# Substitutions in a minibinder against an Anopheles MD-2-related protein

The starting design is a 64-residue minibinder that lays two helices against its target, an MD-2-related lipid-recognition domain-containing protein from Anopheles. All structures and binding effects described here are model predictions, not experimental findings.

Target sequence: MLPNVWILTIVSVLASVSHPCDASVRITNYTDDYDPKYLDVDLRVRRLDQTTAIDFDLDLKQVLDKNVEYDVRLCKRIAGKYHQMMYTGRQQLCGKELRRSRNLLDRYIASELVKHSNLTTRCPIATGHYEVRNFEIDDRHLMMSVVPSGEFLIEVGVYHRGKEIKMNRWYVTAT

Starting design: DKERRDKFQSDFLPLLPQFIALEDDIKKNGSSEGKEKELLEIAEKMKTLFKSFVEEEENNPAYQ

Computed backbone of the complex, before any changes:
Amino acid sequence: MLPNVWILTIVSVLASVSHPCDASVRITNYTDDYDPKYLDVDLRVRRLDQTTAIDFDLDLKQVLDKNVEYDVRLCKRIAGKYHQMMYTGRQQLCGKELRRSRNLLDRYIASELVKHSNLTTRCPIATGHYEVRNFEIDDRHLMMSVVPSGEFLIEVGVYHRGKEIKMNRWYVTAT
Amino acid sequence: DKERRDKFQSDFLPLLPQFIALEDDIKKNGSSEGKEKELLEIAEKMKTLFKSFVEEEENNPAYQ
């Protein structure tokens, strides 16, 4: 499973069907730590009236061969400190044929990626420019009511040949 | 601890595709009272599972 793509896709789908609720989920902060020998990143998060829009530019400086992995951690703030609640383990990024998957969710994720990005799981990933454009999240979508109140941290790591080359952190407040 | 997290994942994660599929159906084929009720029931199941899981993690002795 590609959890960060999955999360982005799910929120995008949910934003297209309006079922407002009292609960909300808001990105309150984010960081993007990366190895500048591998890539440069410009990540922009815009607060619109009832949505959050994400734009992302990545310039890849080194080819990423078949040894590309990622992982996702979900943490919750408890007594002032973030504690890991869920962890996917390291997953291979390369060769995920989402468009041709037998899993309906995977095919849906692939469709959303094409709408908003030129991201790929086909390795080797060539040097060049990769982008996400106007990926909108509806803070008050019905699915947001599923998230218990609290402060959460989502960490997304990317690894090449075992070395961490990128670490995204997303700080989220659910009410 | 691992067993509880595995159980949560096995109970929670299958509901996501069901929710997404039903929302896609509503978008493409139109809403009905039955579809809307089912969507809310799936959301409520997911909410209950997630809330219980978080509460159990907050009471974990390792954090106290």
């Amino acid at each position: 499973m590609l959890p960060n793509v999955w999360i982005l896709t799910i929120v995008s789908v949910l934003a297209s069907v309006s079922h407002p609720c009292d609960a909300s989920v808001r990105i309150t902060n984010y960081t993007d730590d990366y190895d500048p020998k591998y890539l440069d990143v410009d990540l922009r998060v815009r607060r619109l009236d009832q949505t959050t829009a994400i734009d992302f530019d990545l310039d890849l400086k080194q080819v990423l061969d078949k040894n590309v992995e990622y992982d996702v951690r979900l943490c919750k703030r408890i007594a002032g400190k973030y504690h890991q609640m869920m962890y996917t383990g390291r997953q291979q990024l390369c060769g995920k044929e989402l468009r041709r998957s037998r899993n309906l969710l995977d095919r849906y994720i692939a469709s959303e990626l094409v709408k908003h990005s030129n991201l790929t799981t086909r390795c080797p990933i060539a040097t060049g420019h990769y982008e996400v454009r106007n990926f909108e999240i509806d803070d008050r979508h019905l699915m947001m009511s599923v998230v218990p109140s609290g402060e959460f941290l989502i960490e997304v790591g990317v690894y090449h040949r075992g070395k961490e080359i990128k670490m995204n952190r997303w700080y989220v407040t659910a009410t | 601890d691992k067993e509880r997290r595995d159980k949560f994942q096995s109970d929670f994660l299958p509901l996501l595709p069901q929710f997404i599929a039903l929302e896609d159906d509503i978008k493409k084929n139109g809403s009905s009272e039955g579809k809307e009720k089912e969507l809310l029931e799936i959301a409520e199941k997911m909410k209950t599972l997630f809330k219980s899981f978080v509460e159990e993690e907050e009471n974990n002795p390792a954090y106290q």

The interface centres on a hydrophobic stretch of the target, from L142 to P148. The binder covers it with F12, L16 and F19 from helix 1, and L39, L40, A43, M46, K47 and F50 from helix 2. On one side, binder I20 meets target Y108, while binder E23 and E36 hydrogen-bond to target H141 and H19, respectively. On the other, binder F8, Q9 and F53 rest on target M86, and binder E58 forms a salt bridge with target K76.

Each mutant is made from the best design so far, the incumbent, and compared with it. Substitutions always refer to the binder.

## A43→N/M46→H

Here is the binder carrying A43→N/M46→H, which is predicted to bind less well than the incumbent. In helix 2, A43 sits against target L142, and M46 against target M143 and V146. The mutant cannot be placed reliably, so its contacts are unknown. Polar groups plausibly suit this surface poorly, since they would shed water without finding good hydrogen-bond partners. The starting design stays.

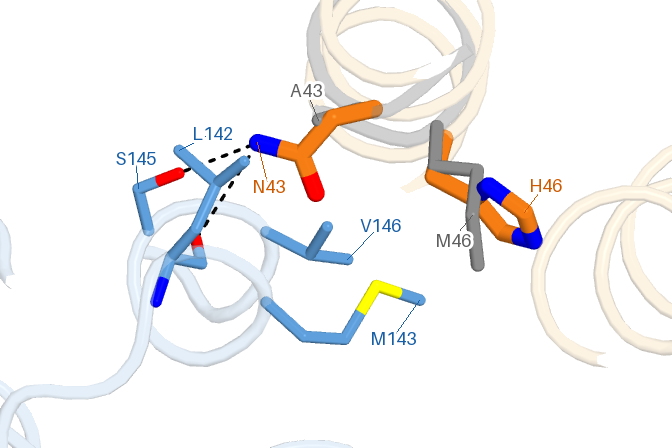
A43→N/M46→H near target L142, M143 and V146, with old side chains in gray, new ones in orange and target residues in blue. Only one of the repeated predictions is pictured each time, with dashes for its possible hydrogen bonds; only those that persist from model to model count as bonds in the text.

## F12→N/K27→R

I'd call F12→N/K27→R a predicted loser for binding. In the incumbent's helix 1, F12 covers target V146, while K27 only grazes target V17. No dependable arrangement emerges for the mutant. Trading an aromatic ring for a small amide seems costlier than exchanging positive side chains, although the pair does not separate the two effects.

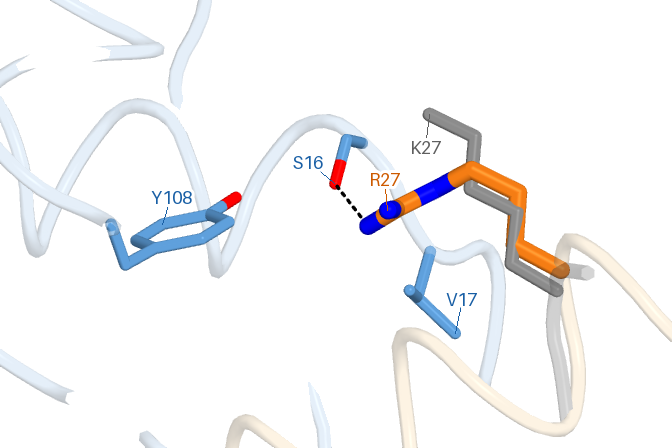
K27→R with target S16, V17 and Y108.

## E23→I/M46→E/F53→Y

Mutant E23→I/M46→E/F53→Y versus the incumbent: predicted binding is worse. Its placement is also uncertain, leaving only the old contacts to reason from. Isoleucine cannot make E23's hydrogen bond to target H141, glutamate brings charge to where M46 meets target M143 and V146, and tyrosine adds a hydroxyl near target M85 and M86. Any of these could contribute.

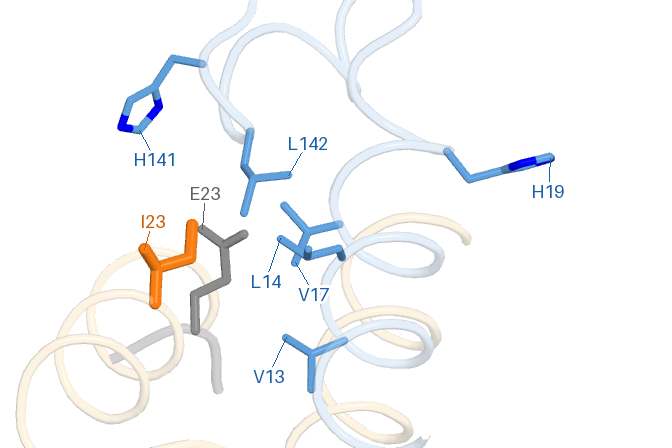
E23→I with target V17, H19, H141 and L142.

## L40→Y/E56→Q

The binder carrying L40→Y/E56→Q is predicted to outperform the incumbent. In helix 2, Y40 lies on target L142 just as leucine does, and position 56 has no lasting target contact before or after. Elsewhere, binder R5 gains a hydrogen bond to the backbone of target M85, and binder I26 reaches target H19. The broader ring may cover this edge of the patch better, though its effect is not isolated. Both substitutions carry forward.

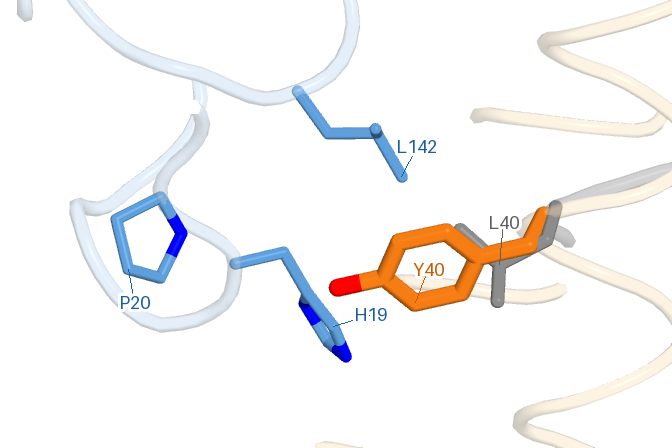
L40→Y with target H19, P20 and L142.

## E23→T/F53→Q

I'd count E23→T/F53→Q as a loss in predicted binding. E23, which in this incumbent hydrogen-bonds to target H19 and H141, gives way to a threonine resting on target V17. Q53 keeps target M85 but lets go of M86. The binder shifts, picking up contacts around target L105 and Y108 while its F12 leaves target V146 and its F19 leaves target H141. Threonine is probably too short to replace glutamate's bonds.

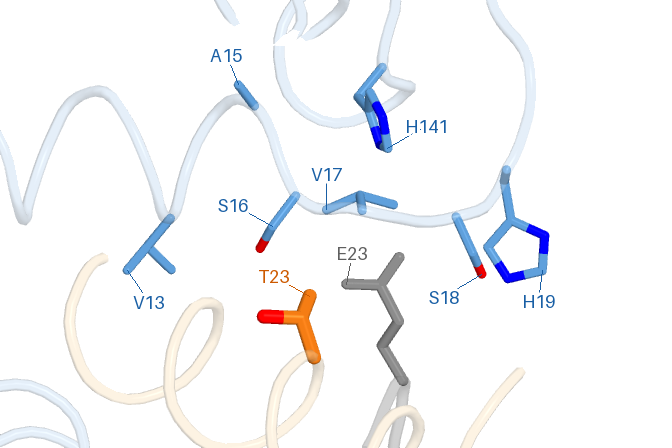
E23→T with target V17, H19 and H141.

## I20→Q/F50→M

I20→Q/F50→M against the incumbent: computed binding is far worse. Q20 still meets target Y108, but with a polar side chain. M50 keeps target V146 and P148 and exchanges V147 for W6. Binder L16 also loses target M143, and new contacts at the target's N terminus evidently do not compensate. A flexible methionine may be a poor replacement for a flat ring, and position 20 may need hydrophobic bulk.

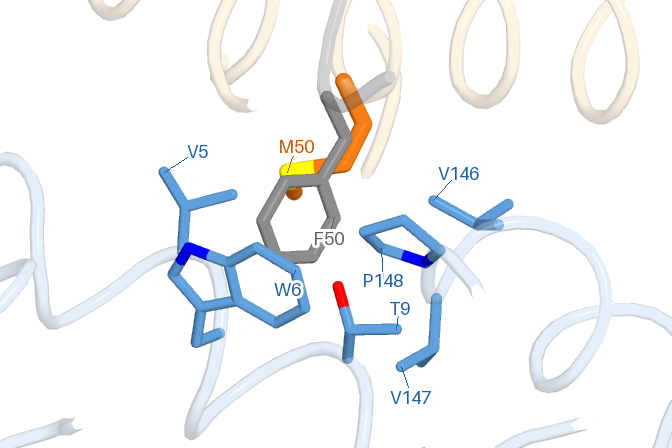
F50→M with target W6, V146, V147 and P148.

## I20→V/S31→G

With I20→V/S31→G, the binder is expected to match the incumbent in binding. V20 keeps target Y108 and adds V13 and L105, while loop position 31 makes no steady contact in either form. Gains and losses elsewhere appear to cancel: for example, binder F12 gains target M86 as binder F53 loses it. A smaller hydrophobic residue seems tolerable at position 20, but neither substitution is kept.

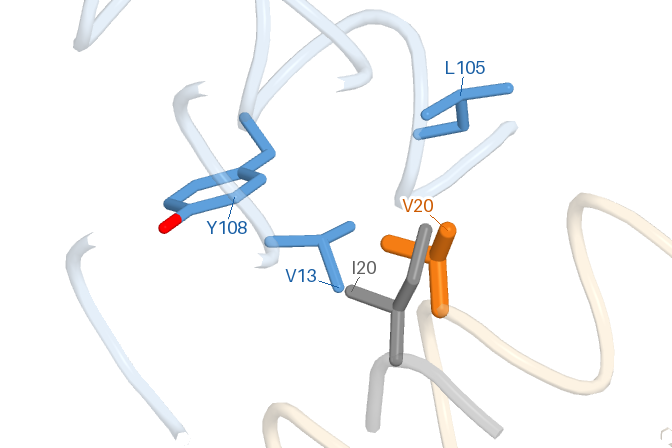
I20→V with target V13, L105 and Y108.

## L16→V/K47→W

I'd call L16→V/K47→W a heavy loser in predicted binding. L16 normally touches target M143 and K47 lies along target V146, but the mutant has no trustworthy placement. Valine has less reach than leucine and favors helices less, while tryptophan may crowd a space that suits lysine's slender chain. Either could disturb the centre of the interface.

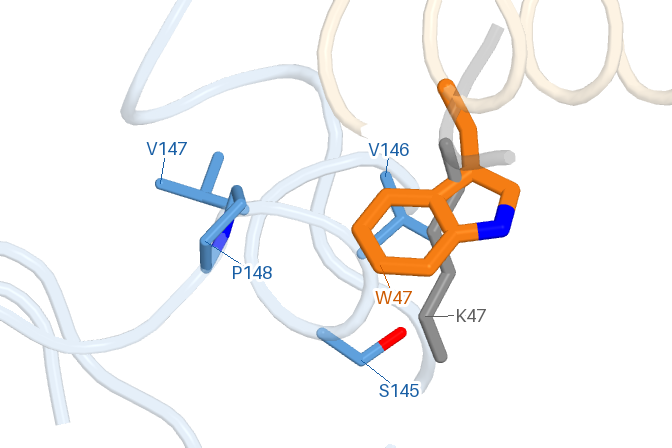
K47→W with target S145, V146, V147 and P148.

## L39→R/F53→M

Mutant L39→R/F53→M versus the incumbent: modelled binding is much worse. L39 rests on target H19 and L142, whereas R39 only hydrogen-bonds to H19. M53 holds target M85 without M86. The binder moves, and its F12 and L16 come off target V146 and M143. The new hydrogen bond appears to be poor compensation for the lost hydrophobic packing.

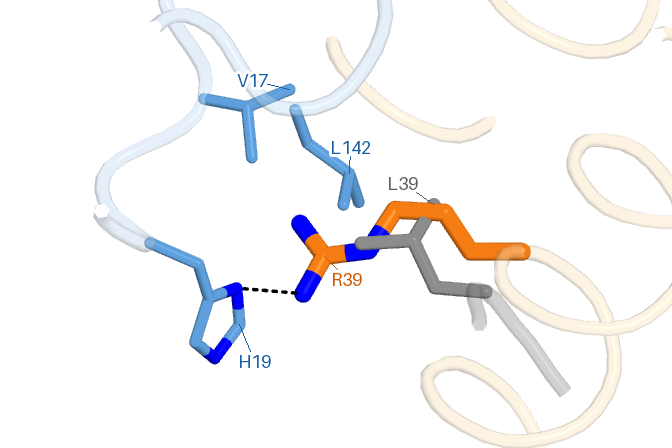
L39→R with target V17, H19 and L142.

## F50→K/V54→M

Here is the binder carrying F50→K/V54→M, whose predicted binding falls far below the incumbent's. F50 ordinarily spans target V146, V147 and P148, with V54 a turn along the helix against target K76, M85 and P148. The mutant's contacts cannot be read with confidence. Putting a charge on that nonpolar surface is the likeliest problem, though the longer residue at 54 may add to it.

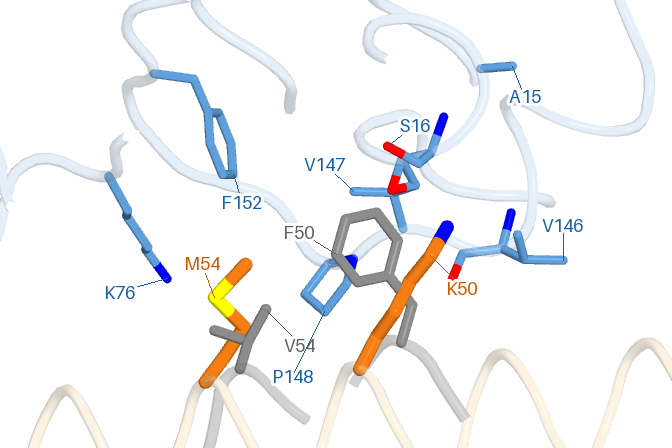
F50→K/V54→M with target K76, V146, V147, P148 and F152.

## K27→L/Y40→E

I'd put K27→L/Y40→E down as a predicted loser for binding. K27 hydrogen-bonds to target S16 in the incumbent, and leucine merely brushes it. E40 makes only glancing contact with target H19 and L142, where tyrosine sits firmly on L142, and binder I26 loses target H19. Both substitutions thin out an interaction, so both may share the cost.

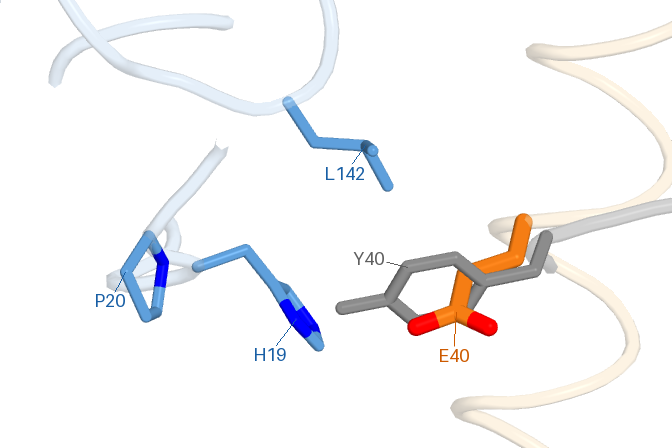
Y40→E with target H19, P20 and L142.

## I20→F/F53→H/Y63→N

I20→F/F53→H/Y63→N against the incumbent: predicted binding is better. The binder shifts, and F20 reaches target I10, L14, L105 and M143 in place of isoleucine's contact with Y108. Along helix 1, Q9 gains a hydrogen bond to the backbone of target Y87, F12 gains target M86, and A21 gains target L104.

The other substitutions give up contact. H53 only skims target M85, and N63, in the terminal loop, hydrogen-bonds to target H83 but releases I78 and the Q84 backbone. Binder R5, I26 and V54 lose contacts too. A better-seated helix 1 plausibly outweighs these losses, although F20 cannot be credited alone. All three substitutions enter the incumbent.

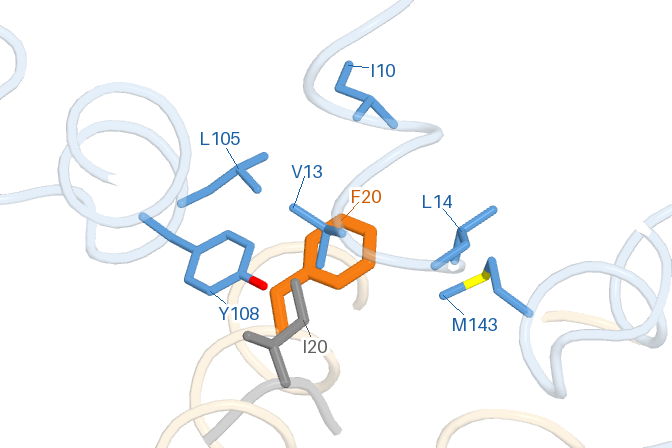
I20→F with target I10, L14, L105, Y108 and M143.

## F19→Y/E36→R

The binder carrying F19→Y/E36→R is computed to bind about as well as the incumbent. Y19 keeps phenylalanine's contacts with target H141, L142 and M143, which suggests there is room for the hydroxyl. R36 loses glutamate's hydrogen bond to target H19, so that bond is probably dispensable. The incumbent is unchanged.

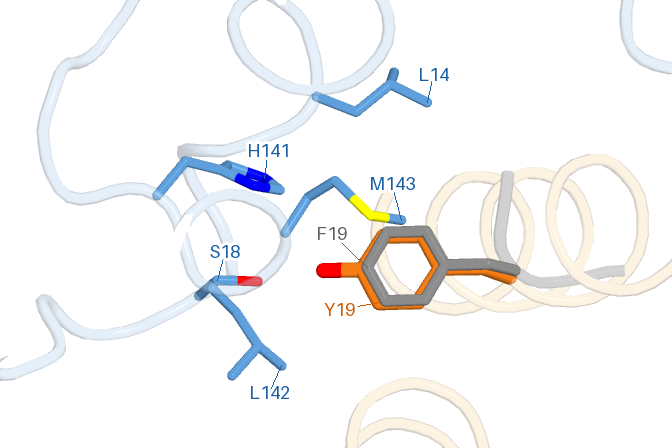
F19→Y with target H141, L142 and M143.

## P14→T/P17→A

I'd call P14→T/P17→A a predicted winner for binding. Position 14 has no regular partner on the target either way, but A17 settles onto target L105, which proline hardly reaches. Target H19 now hydrogen-bonds to binder Y40 instead of E36. Proline lacks the backbone NH needed for helical hydrogen bonding, so removing two from helix 1 may steady the helix as well as improve its fit. Both substitutions carry forward.

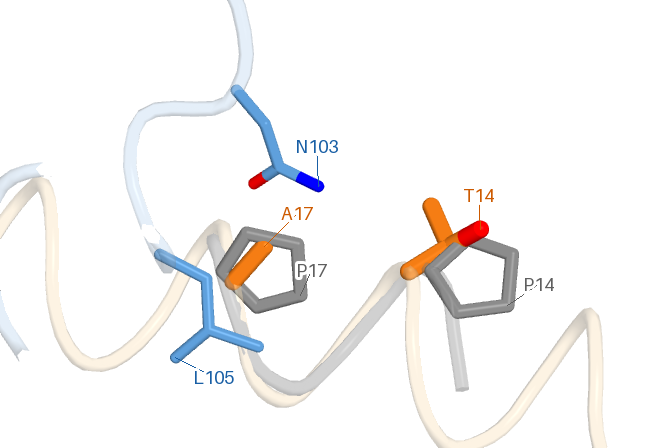
P14→T/P17→A with target N103 and L105.

## F20→N/Q64→H

Mutant F20→N/Q64→H versus the incumbent: expected binding is far worse. In this incumbent F20 nestles among target V13, L105 and Y108, while N20 retains just a faint touch on L105. At the binder's end, H64 sits more closely on target A79 than glutamine does. The loss most likely comes from vacating the hydrophobic site, consistent with the earlier mutant containing I20→Q.

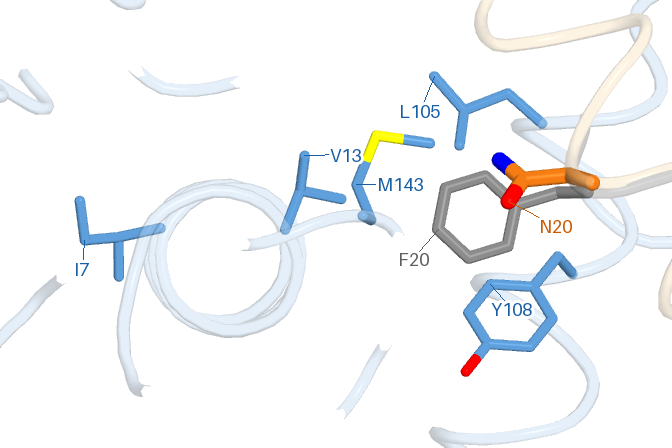
F20→N with target V13, L105 and Y108.

## Q9→W/L16→M/E23→D

With Q9→W/L16→M/E23→D, the binder is predicted to underperform the incumbent by a wide margin. W9 keeps target M86 but loses the bond to the Y87 backbone. M16 meets target L105 instead of M143, and the shorter D23 bonds to target S16 and H19 instead of H141. Every new residue finds a partner, yet helix 1 gives up established interactions that presumably matter more.

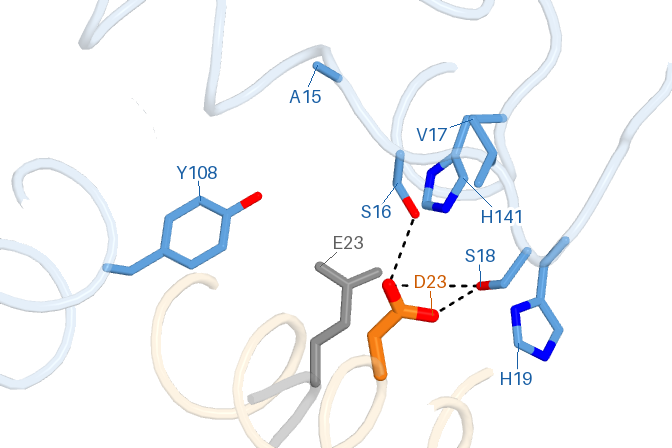
E23→D with target S16, H19 and H141.

## A17→I/L39→E

I'd judge A17→I/L39→E a loser in modelled binding. I17 keeps target L105 and adds N103, and E39 still lies on target L142, so these contacts alone explain little. A carboxylate against leucine may be costly, and isoleucine favors helices less than alanine does. Binder Y40 also loses its hydrogen bond to target H19.

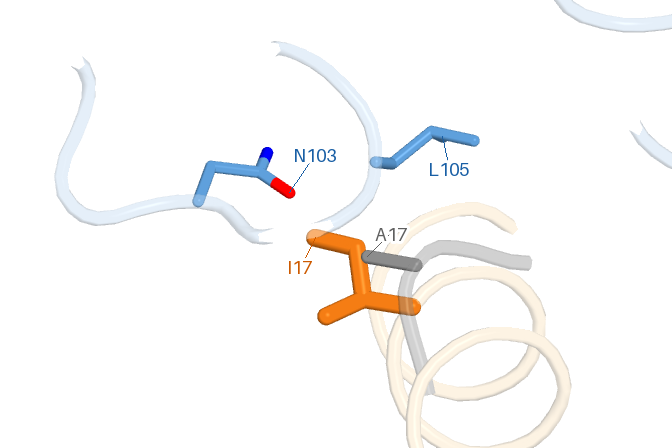
A17→I with target N103 and L105.

## L13→V/L16→W/K47→M

L13→V/L16→W/K47→M against the incumbent: predicted binding is far worse. Position 13 has no steady target contact in either form, W16 keeps target M143 and adds L105, and M47 stays on target V146. The contacts do not account for the drop. Crowding by tryptophan or a less stable helix with valine are possible causes.

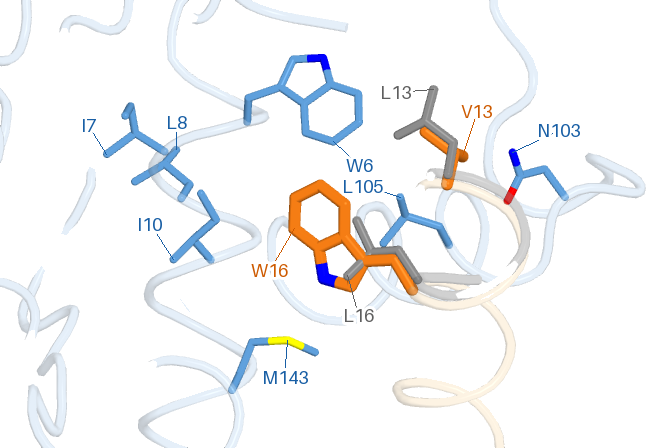
L13→V/L16→W with target W6, I10, L105 and M143.

## The final design and what the target wants

The best design is the incumbent established by P14→T/P17→A. Relative to the start it carries P14→T/P17→A/I20→F/L40→Y/F53→H/E56→Q/Y63→N, and it is predicted to bind far better, with a confidently modelled interface.

Final design: DKERRDKFQSDFLTLLAQFFALEDDIKKNGSSEGKEKELYEIAEKMKTLFKSHVEQEENNPANQ

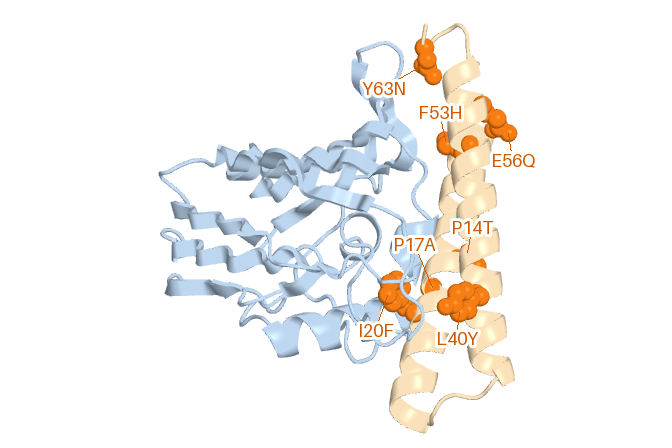
The whole final complex, with the target in pale blue, the binder in pale orange and side chains that differ from the start as orange spheres.

The predictions favor continuous nonpolar cover over target L142, M143 and V146 to P148. In the binder, that means aromatic rings at 12, 19, 40 and 50, leucines at 16 and 39, a small A43, M46 and the aliphatic stem of K47. They also favor a hydrophobic residue at binder position 20, with phenylalanine in the best design, facing target V13, L105 and Y108. Nearby, a helix 1 without its prolines sets A17 and A21 against target L105 and L104.

Around this core, the favored design places polar partners: binder Q9 to the backbone of target Y87, E23 to target H141, Y40 to target H19, E58 to target K76 and N63 to target H83. Binder E36 appears dispensable, and position 53 need not remain phenylalanine.

The predictions disfavor mutants that put polar or charged residues at binder positions 12, 20, 39, 43, 46 or 50, place glutamate at 40, or replace L16 or E23, even conservatively. Because every mutant combines substitutions, these preferences for individual positions remain inferences. Their common thread is that extra contacts at the rim seldom make up for lost hydrophobic packing at the centre.